Mutations in a minibinder against a Rhizobium DUF6894 domain-containing protein

The target was the DUF6894 domain-containing protein from Rhizobium sp. NFR07.

Target sequence: MQIFHFNVIYPNKIIPDLEGSAFSDHADAQREAFRSLCSIVANDVEKGRRIEVRQIDVLAPDGSKLHSVTLAELITAVVPFDDDLFFSEVAEQLTRTGELDA

Starting binder sequence: MSARIRRIVERAIELLDELGERRKERLARKYGIDVDEWVEEVKRLFRRALENPDDPDVRLFSDEDSTEEVTETILQYMKVMILLNFLRRAA

Folding the sequences together gives this model.
């Protein structure tokens, strides 16, 4: 068992995890960071709040950063980038709509 | 909220309403989601932003955002809501 700290990173603040939590290894801590970020995002959306969180940093006891779980990583885990024409079609239509007055 | 941003967000809602049955079936199979539920959840989020453009807790866009930035934000929320719908169904 090793202690890991999970700092939650926002654009203008950091919420430090001073106590930390014990996990068998780095991979288990990374999975927990992923689940924690999902939980933060789900809670914001459920309450109708904008998503501001950027990432969770996984730190060793000496403060070194071992890994970061980002919002982009969450999206990629379910919706692989550029593998569905639907999203590129939406992007094209929205861009066209925004440029109609130019 | 600027008229340009409003038009882009309204267009996103229209595109969700225009999804045909075949496209919905492909999305449901590909992402493991309830597509009708996902569409309603995304529309609700965007409508709330349209109806409350000055509320910092619910606004999704800044009047300074470019068309590209607004578009990327909309796509980001659509994709995040797919993830959340998928996780809810897997639980």
């Amino acid at each position: 068992m090793q202690i890991f700290h999970f700092n939650v990173i926002y654009p203008n603040k950091i919420i430090p995890d001073l106590e930390g939590s014990a996990f068998s290894d780095h991979a288990d801590a990374q999975r927990e960071a992923f689940r924690s970020l999902c939980s933060i995002v789900a809670n914001d959306v459920e309450k109708g709040r904008r998503i501001e969180v950027r990432q969770i940093d996984v730190l060793a006891p000496d403060g070194s950063k071992l890994h970061s779980v980002t919002l982009a990583e969450l999206i990629t885990a379910v919706v692989p980038f550029d593998d569905d024409l639907f999203f590129s079609e939406v992007a094209e239509q929205l861009t066209r709509t925004g440029e109609l007055d130019a | 909220m600027s008229a340009r941003i409003r038009r882009i967000v309204e267009r996103a809602i229209e595109l969700l309403d225009e999804l045909g049955e075949r496209r919905k079936e492909r999305l449901a199979r590909k992402y493991g989601i309830d597509v009708d539920e996902w569409v309603e959840e995304v529309k609700r989020l965007f409508r709330r932003a349209l109806e409350n453009p000055d509320d910092p807790d619910v606004r999704l866009f800044s009047d300074e955002d470019s068309t590209e930035e607004v578009t990327e934000t909309i796509l980001q929320y659509m994709k995040v809501m797919i993830l959340l719908n998928f996780l809810r169904r897997a639980a």

All structures and effects reported here were computed by predicting the complex and assessing its interface, and none was measured.

The first trial made V58H in a binder loop, where the valine lay against target G48. The V58H variant was predicted to be a stronger binder than the starting design, and it became the running best. The histidine only grazed target K47 and G48, while binder L75 gained contact with target F87. The benefit may have been indirect, as the local contacts did not explain it.

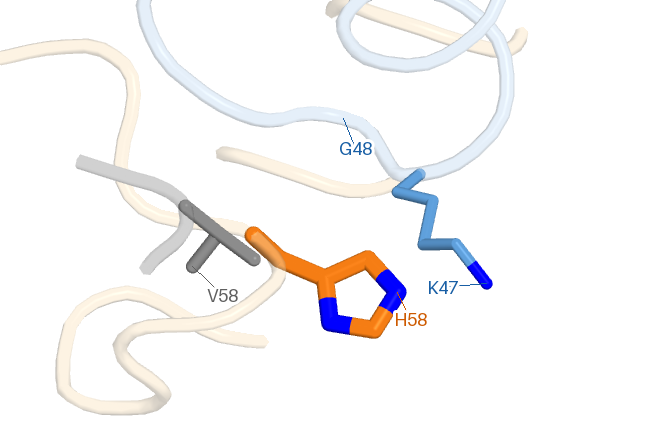
V58H beside target K47 and G48, with the old side chain in gray, the new one in orange and target residues in blue. Throughout, dashed lines are the polar contacts of just the one model drawn; some don't hold up in repeat predictions, and the text doesn't count them.

Trial 2 made T67D in the binder's fourth helix, where the threonine rested on target T95 and G98. Carrying T67D, the modelled complex appeared about as stable as the running best, which was retained. The aspartate just reached target G98, and binder L75 lost target F87. The threonine's packing was evidently dispensable.

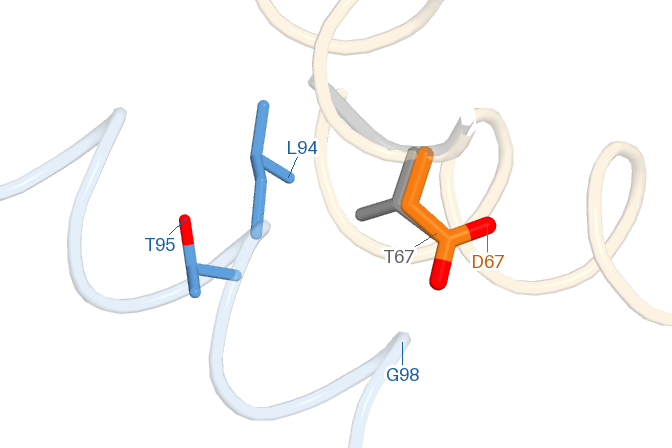
T67D with target L94, T95 and G98.

In trial 3, K79R replaced a fourth-helix lysine lying across target I75, V79 and F87. The predicted effect on binding was unfavorable, and the mutation was dropped. Arginine kept all of this packing and added a hydrogen bond to the backbone of target V79, so the contacts offered no explanation for the decline.

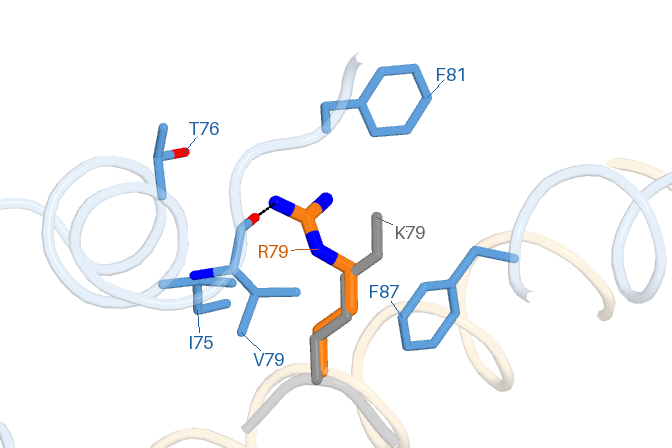
K79R with target I75, V79, F81 and F87.

Trial 4 combined A12Y/M78V/V80L. In the first helix, A12 touched target L94; in the fourth, M78 contacted target F87 and V90, and V80 sat among target V41, I51 and I75. This variant was predicted to be a much weaker binder than the running best. The tyrosine added contact with target V90, but V78 in the binder no longer reached it, and L80 lost target I51. All the new residues could pack against nonpolar surfaces, which suggested a problem of shape, although no single mutation could be blamed.

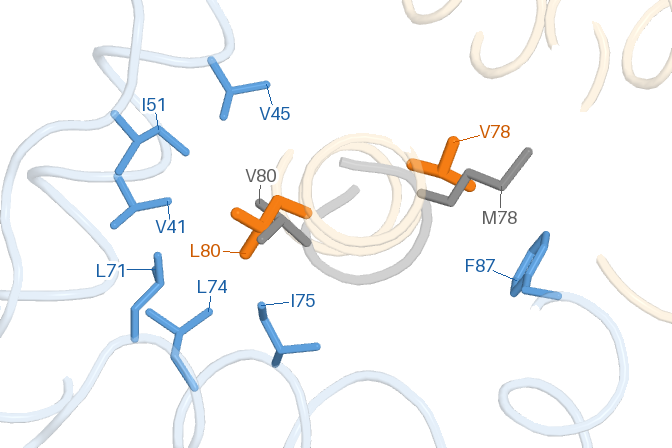
V80L and M78V with target V41, I51, I75 and F87.

Trial 5 tested R4F/L83K/L84I. R4, in the first helix, skimmed target G98. In the fourth helix, L83 lay on target L74 and V78, and L84 on target A42 and V45. With these mutations, the modelled complex appeared far less stable than the running best. The phenylalanine met target D101, the lysine kept the leucine's partners, and the isoleucine traded target V45 for V41. Placing a charge against a hydrophobic patch at binder position 83 was a plausible cost, though it was not tested alone.

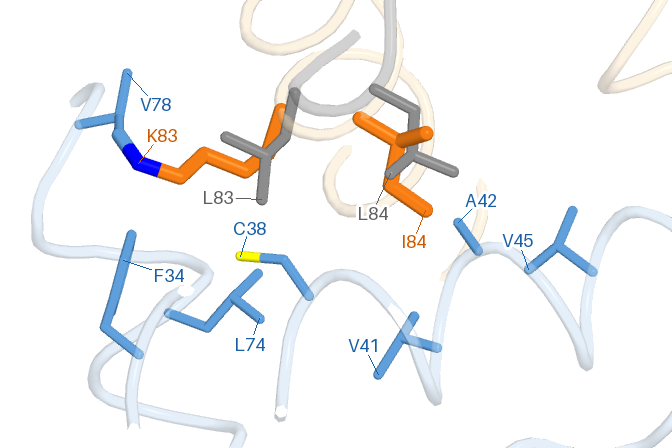
L83K and L84I with target V41, A42, V45, L74 and V78.

In trial 6, L15Q replaced a first-helix leucine that packed against target V90 and Q93. The computed effect on binding was unfavorable. Glutamine reached the same residues, but binder R11 lost its hydrogen bond to target Q93, and binder L27 and W38 came away from target F86 as L16 moved onto it. A polar amide probably suited target V90 less well than leucine and unsettled the surrounding packing.

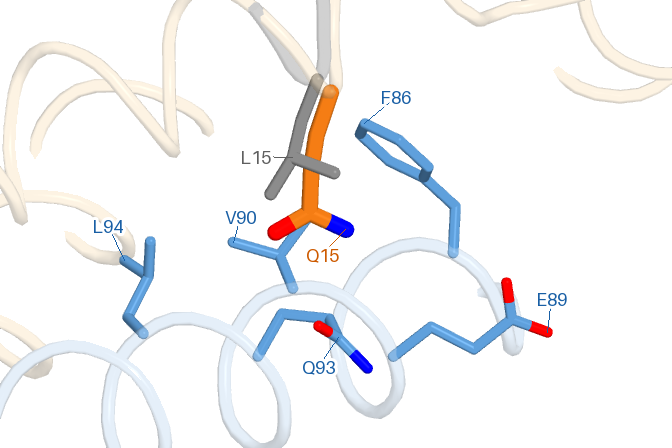
L15Q with target F86, V90 and Q93.

Trial 7 made I82A, shortening a fourth-helix side chain that contacted target V79 and F87. The I82A variant was expected to bind more weakly than the running best. Alanine lost both partners and touched target F81 instead. A methyl group was probably too small to cover the hydrophobic surface that isoleucine had buried.

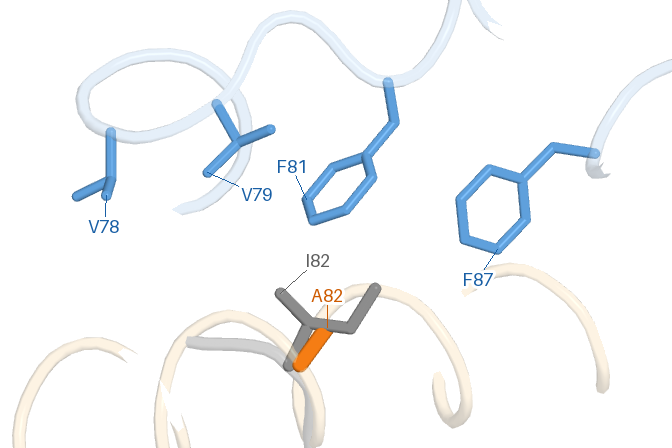
I82A with target V79, F81 and F87.

Trial 8 combined I8L/K30R/I74M. I8, in the first helix, contacted target L94 and G98; K30, in the second, brushed target D84; and I74, in the fourth, also rested on target L94. Carrying these mutations, the predicted complex appeared less stable than the running best. The leucine exchanged target G98 for T97, and the methionine scarcely reached target L94. The arginine lay against target D84 and hydrogen-bonded to the backbone of target D82. Looser packing around target L94 may have outweighed that polar gain.

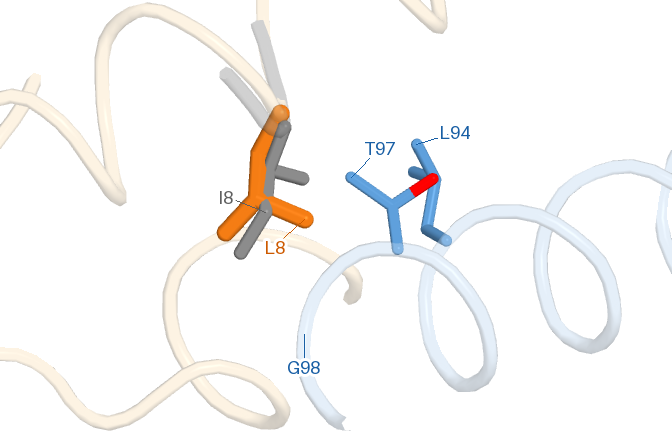
I8L with target L94, T97 and G98.

Trial 9 made T67D/Q76L/L83V, all in the fourth helix. T67 contacted target T95 and G98, Q76 lightly touched target I51, L71 and I75, and L83 lay on target L74 and V78. The predicted effect on binding was favorable, and this variant became the running best. The valine kept the leucine's partners and added target I75. The new L76 grazed target L71 and I75, and D67 grazed target G98. Because T67D alone had been neutral, the gain probably arose from a better nonpolar fit near target I75, through either or both of the other mutations.

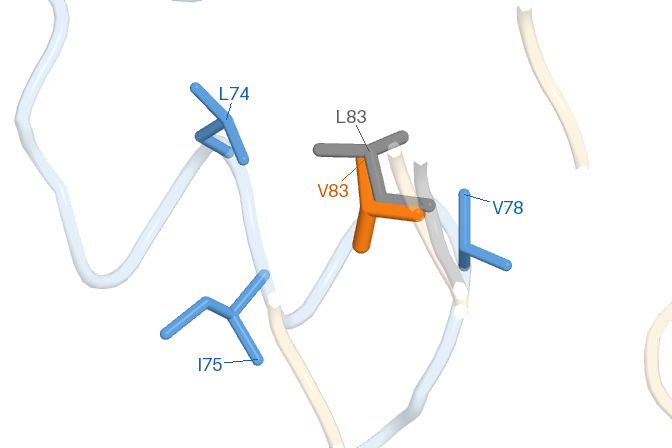
L83V with target L74, I75 and V78.

Trial 10 tested R23N/R48K/Y77A. R23, in the second helix, lay on target F86 and formed a salt bridge with target E89. R48, in the third, touched target K47 and hydrogen-bonded to the backbone of target E46 and K47. Y77, in the fourth, packed against target V45 and I51 and hydrogen-bonded to the backbone of target R49 and I51. The variant was predicted to be a far weaker binder than the running best. None of the replacements held a steady contact with the target. The combined loss of packing and polar anchors was the likely cause.

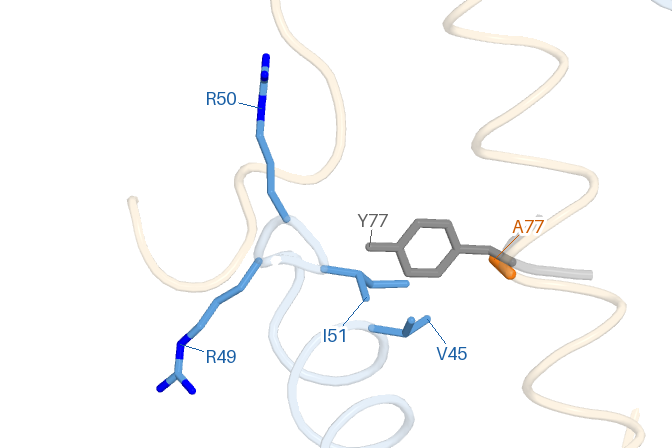
Y77A with target V45, R49, R50 and I51.

Trial 11 made A12H/M81F/I82K. A12 lay just within reach of target L94, while in the fourth helix M81 contacted target V45 and I82 contacted target V79 and F87. With these mutations, the modelled complex appeared much less stable than the running best. The histidine packed against target L94, but binder I8 lost its hold there. The phenylalanine stayed on target V45, and the lysine only brushed target F87. As with I82A, lost hydrophobic packing at binder position 82 probably contributed.

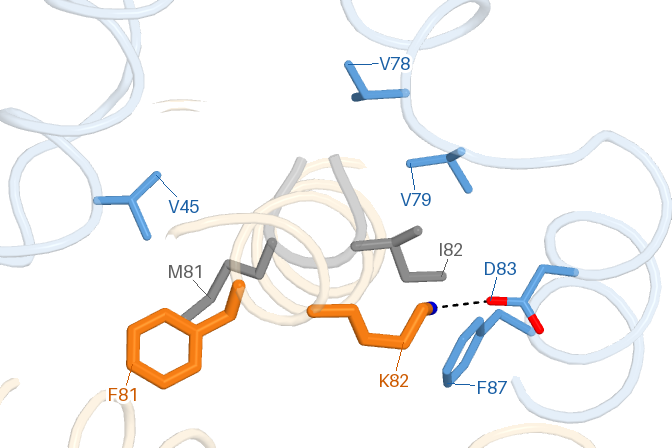
I82K and M81F with target V45, V79 and F87.

Trial 12 combined R29K/K30E/R48K. In the second helix, R29 had no lasting target contact, whereas K30 now formed salt bridges with target D83 and D84 and a hydrogen bond to the D83 backbone. R48 bonded to the backbone of target E46 and K47. The computed effect on binding was unfavorable. Neither K29 nor E30 engaged the target, and K48 merely grazed target E46. Glutamate was probably repelled by the acidic target loop, and lysine at position 48 again failed to reproduce arginine's hydrogen bonds.

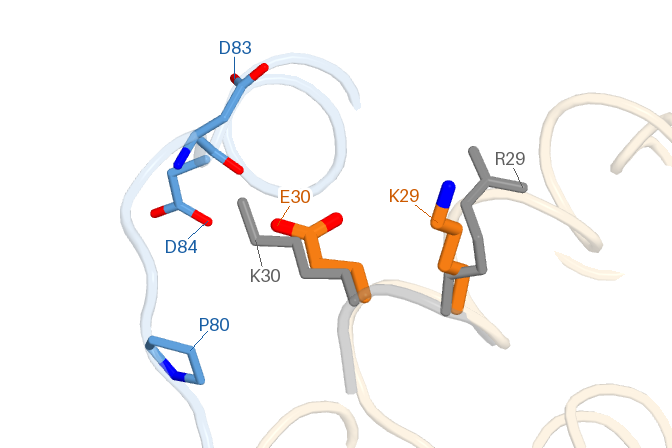
K30E and R29K with target P80, D83 and D84.

Trial 13 tested D65E/Y77L/I82V. D65, in a binder loop, formed a salt bridge with target R50. Y77 held target V45, I51 and the nearby backbone, and I82 contacted target V79 and F87. This variant was expected to bind far more weakly than the running best. Glutamate preserved the salt bridge, but the leucine retained only its packing with target I51, and the valine lost target F87. The smaller residues at binder positions 77 and 82 were the likelier causes, since both covered less surface and leucine lacks tyrosine's hydroxyl.

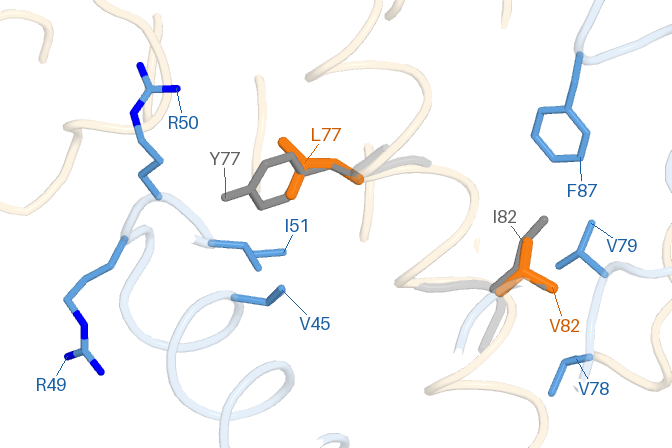
Y77L and I82V with target V45, R49, I51, V79 and F87.

Trial 14 made R26H/R59Q/F86H. R26, in the second helix, had no steady partner, the loop residue R59 skimmed target G48 and R50, and binder F86, in the fourth helix, rested on target V78. Carrying these mutations, the predicted complex appeared more stable than the running best and replaced it. H26 formed a hydrogen bond to target D84, Q59 stayed lightly against target R50, and H86 kept the contact with target V78. The new bond and the removal of a positive charge beside target R50 could each have helped, but their effects were not separated.

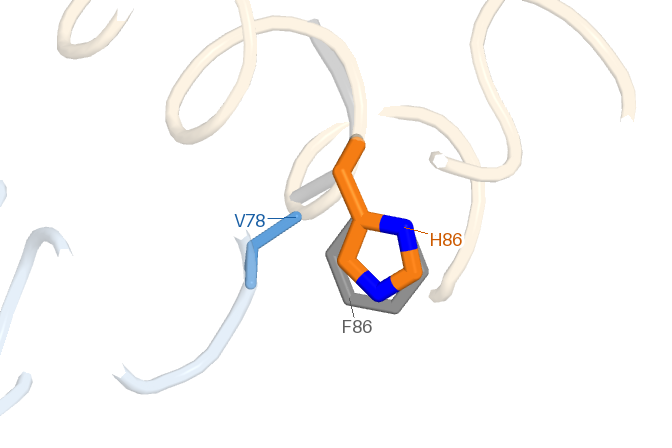
F86H with target V78.

Trial 15 combined R48K/D67E/V80L. R48 hydrogen-bonded to the backbone of target E46, D67 grazed target G98, and V80 contacted target I51 and I75. The predicted effect on binding was strongly unfavorable. The glutamate packed against target G98, but the lysine left the interface and the leucine swapped target I51 for V41. Binder Y77 also lost its bond to the backbone of target R49. V80L had now appeared in two large declines, suggesting that leucine fitted this site poorly, although other mutations accompanied it each time.

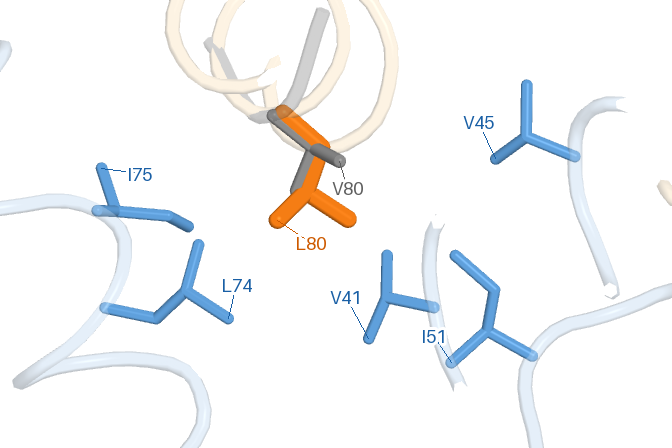
V80L with target V41, I51 and I75.

In trial 16, Y31R replaced a second-helix tyrosine that packed against target V78, V79 and F87 and hydrogen-bonded to target D83. The Y31R variant was predicted to be a weaker binder than the running best. Arginine made only a hydrogen bond to the backbone of target V78, and binder H26 and K30 both lost their interactions with target D84. Despite the acidic residues nearby, this position seemed to need the ring's hydrophobic packing more than a positive charge.

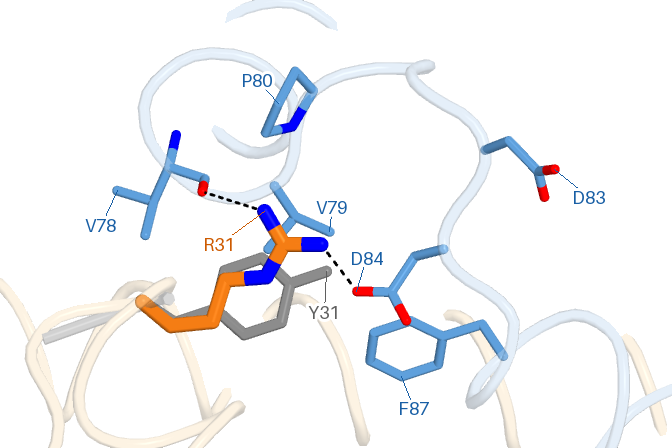
Y31R with target V78, V79, D83, D84 and F87.

Trial 17 tested R7Y/R23H/V80A. R7, in the first helix, lay on target T97 and formed a salt bridge with target D101. R23 engaged target F86 and E89, and V80 contacted target I51 and I75. With these mutations, the modelled complex appeared less stable than the running best. The tyrosine kept only target T97. The histidine packed against target L85 and F86, with a hydrogen bond to E89 in place of the salt bridge, and the alanine made only glancing contacts. Lost charge pairing and an underfilled site at binder position 80 were both plausible costs.

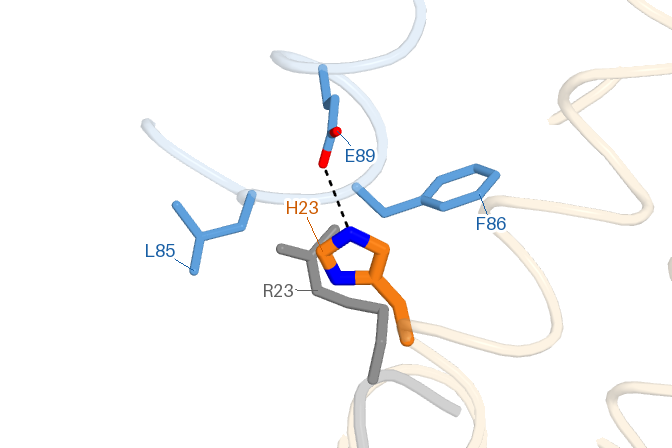
R23H with target L85, F86 and E89.

Trial 18 made F61I/L76A/V83F. The loop residue F61 had no steady target contact, L76 brushed target I75, and V83 sat against target L74, I75 and V78. The computed effect on binding was strongly unfavorable. Neither I61 nor A76 engaged the target. The phenylalanine reached target C38 but lost I75, and binder Y31 came away from target V78 and D83. The ring may have been too bulky for this site, though the other mutations could also have disturbed the binder's own packing.

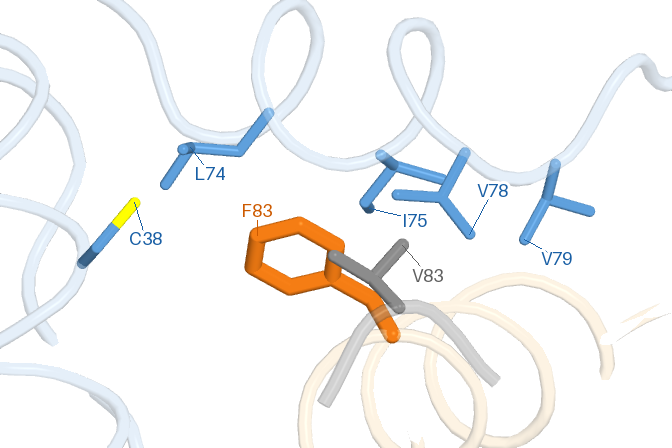
V83F with target C38, L74, I75 and V78.

The best design overall came from trial 14 and carried R26H/V58H/R59Q/T67D/Q76L/L83V/F86H. It was predicted to bind far better than the starting design, and its interface was modelled with confidence.

Final binder sequence: MSARIRRIVERAIELLDELGERRKEHLARKYGIDVDEWVEEVKRLFRRALENPDDPDHQLFSDEDSDEEVTETILLYMKVMIVLNHLRRAA

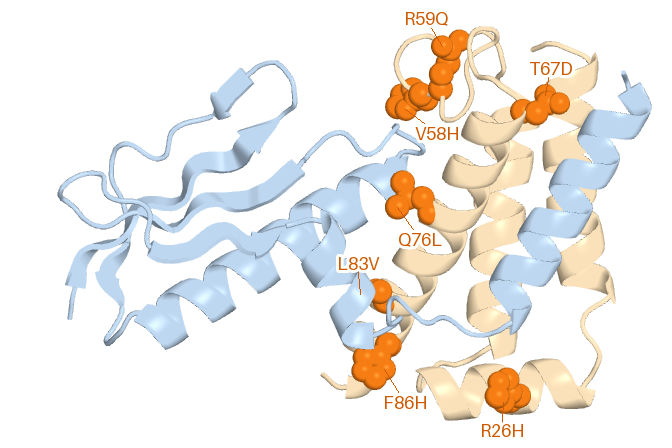
The whole final complex, with the target in pale blue, the binder in pale orange and side chains that differ from the start as orange spheres.

Taken together, the predictions favored a closely fitted hydrophobic core, supplied mainly by the binder's fourth helix. Single mutations supported isoleucine at binder position 82 and tyrosine at 31, both against target V79 and F87, along with leucine at 15 against target V90 and lysine over arginine at 79. Combined mutations pointed less directly to valines at binder positions 80 and 83 near target I75, and to tyrosine at 77, which joined packing on target V45 and I51 with backbone hydrogen bonds.

Around this core, the predictions favored polar residues matched to the target: binder R7 with target D101, R23 with target E89, H26 and K30 with target D84, and R48 with the backbone of target E46. Binder position 58 did better with histidine than valine, and position 67 tolerated aspartate. The changes to avoid, mostly inferred from combinations, were charged or much larger residues at binder position 83, leucine or alanine at 80, smaller side chains at 77 and 82, lysine at 48 or 82, and an acidic residue facing target D83 and D84.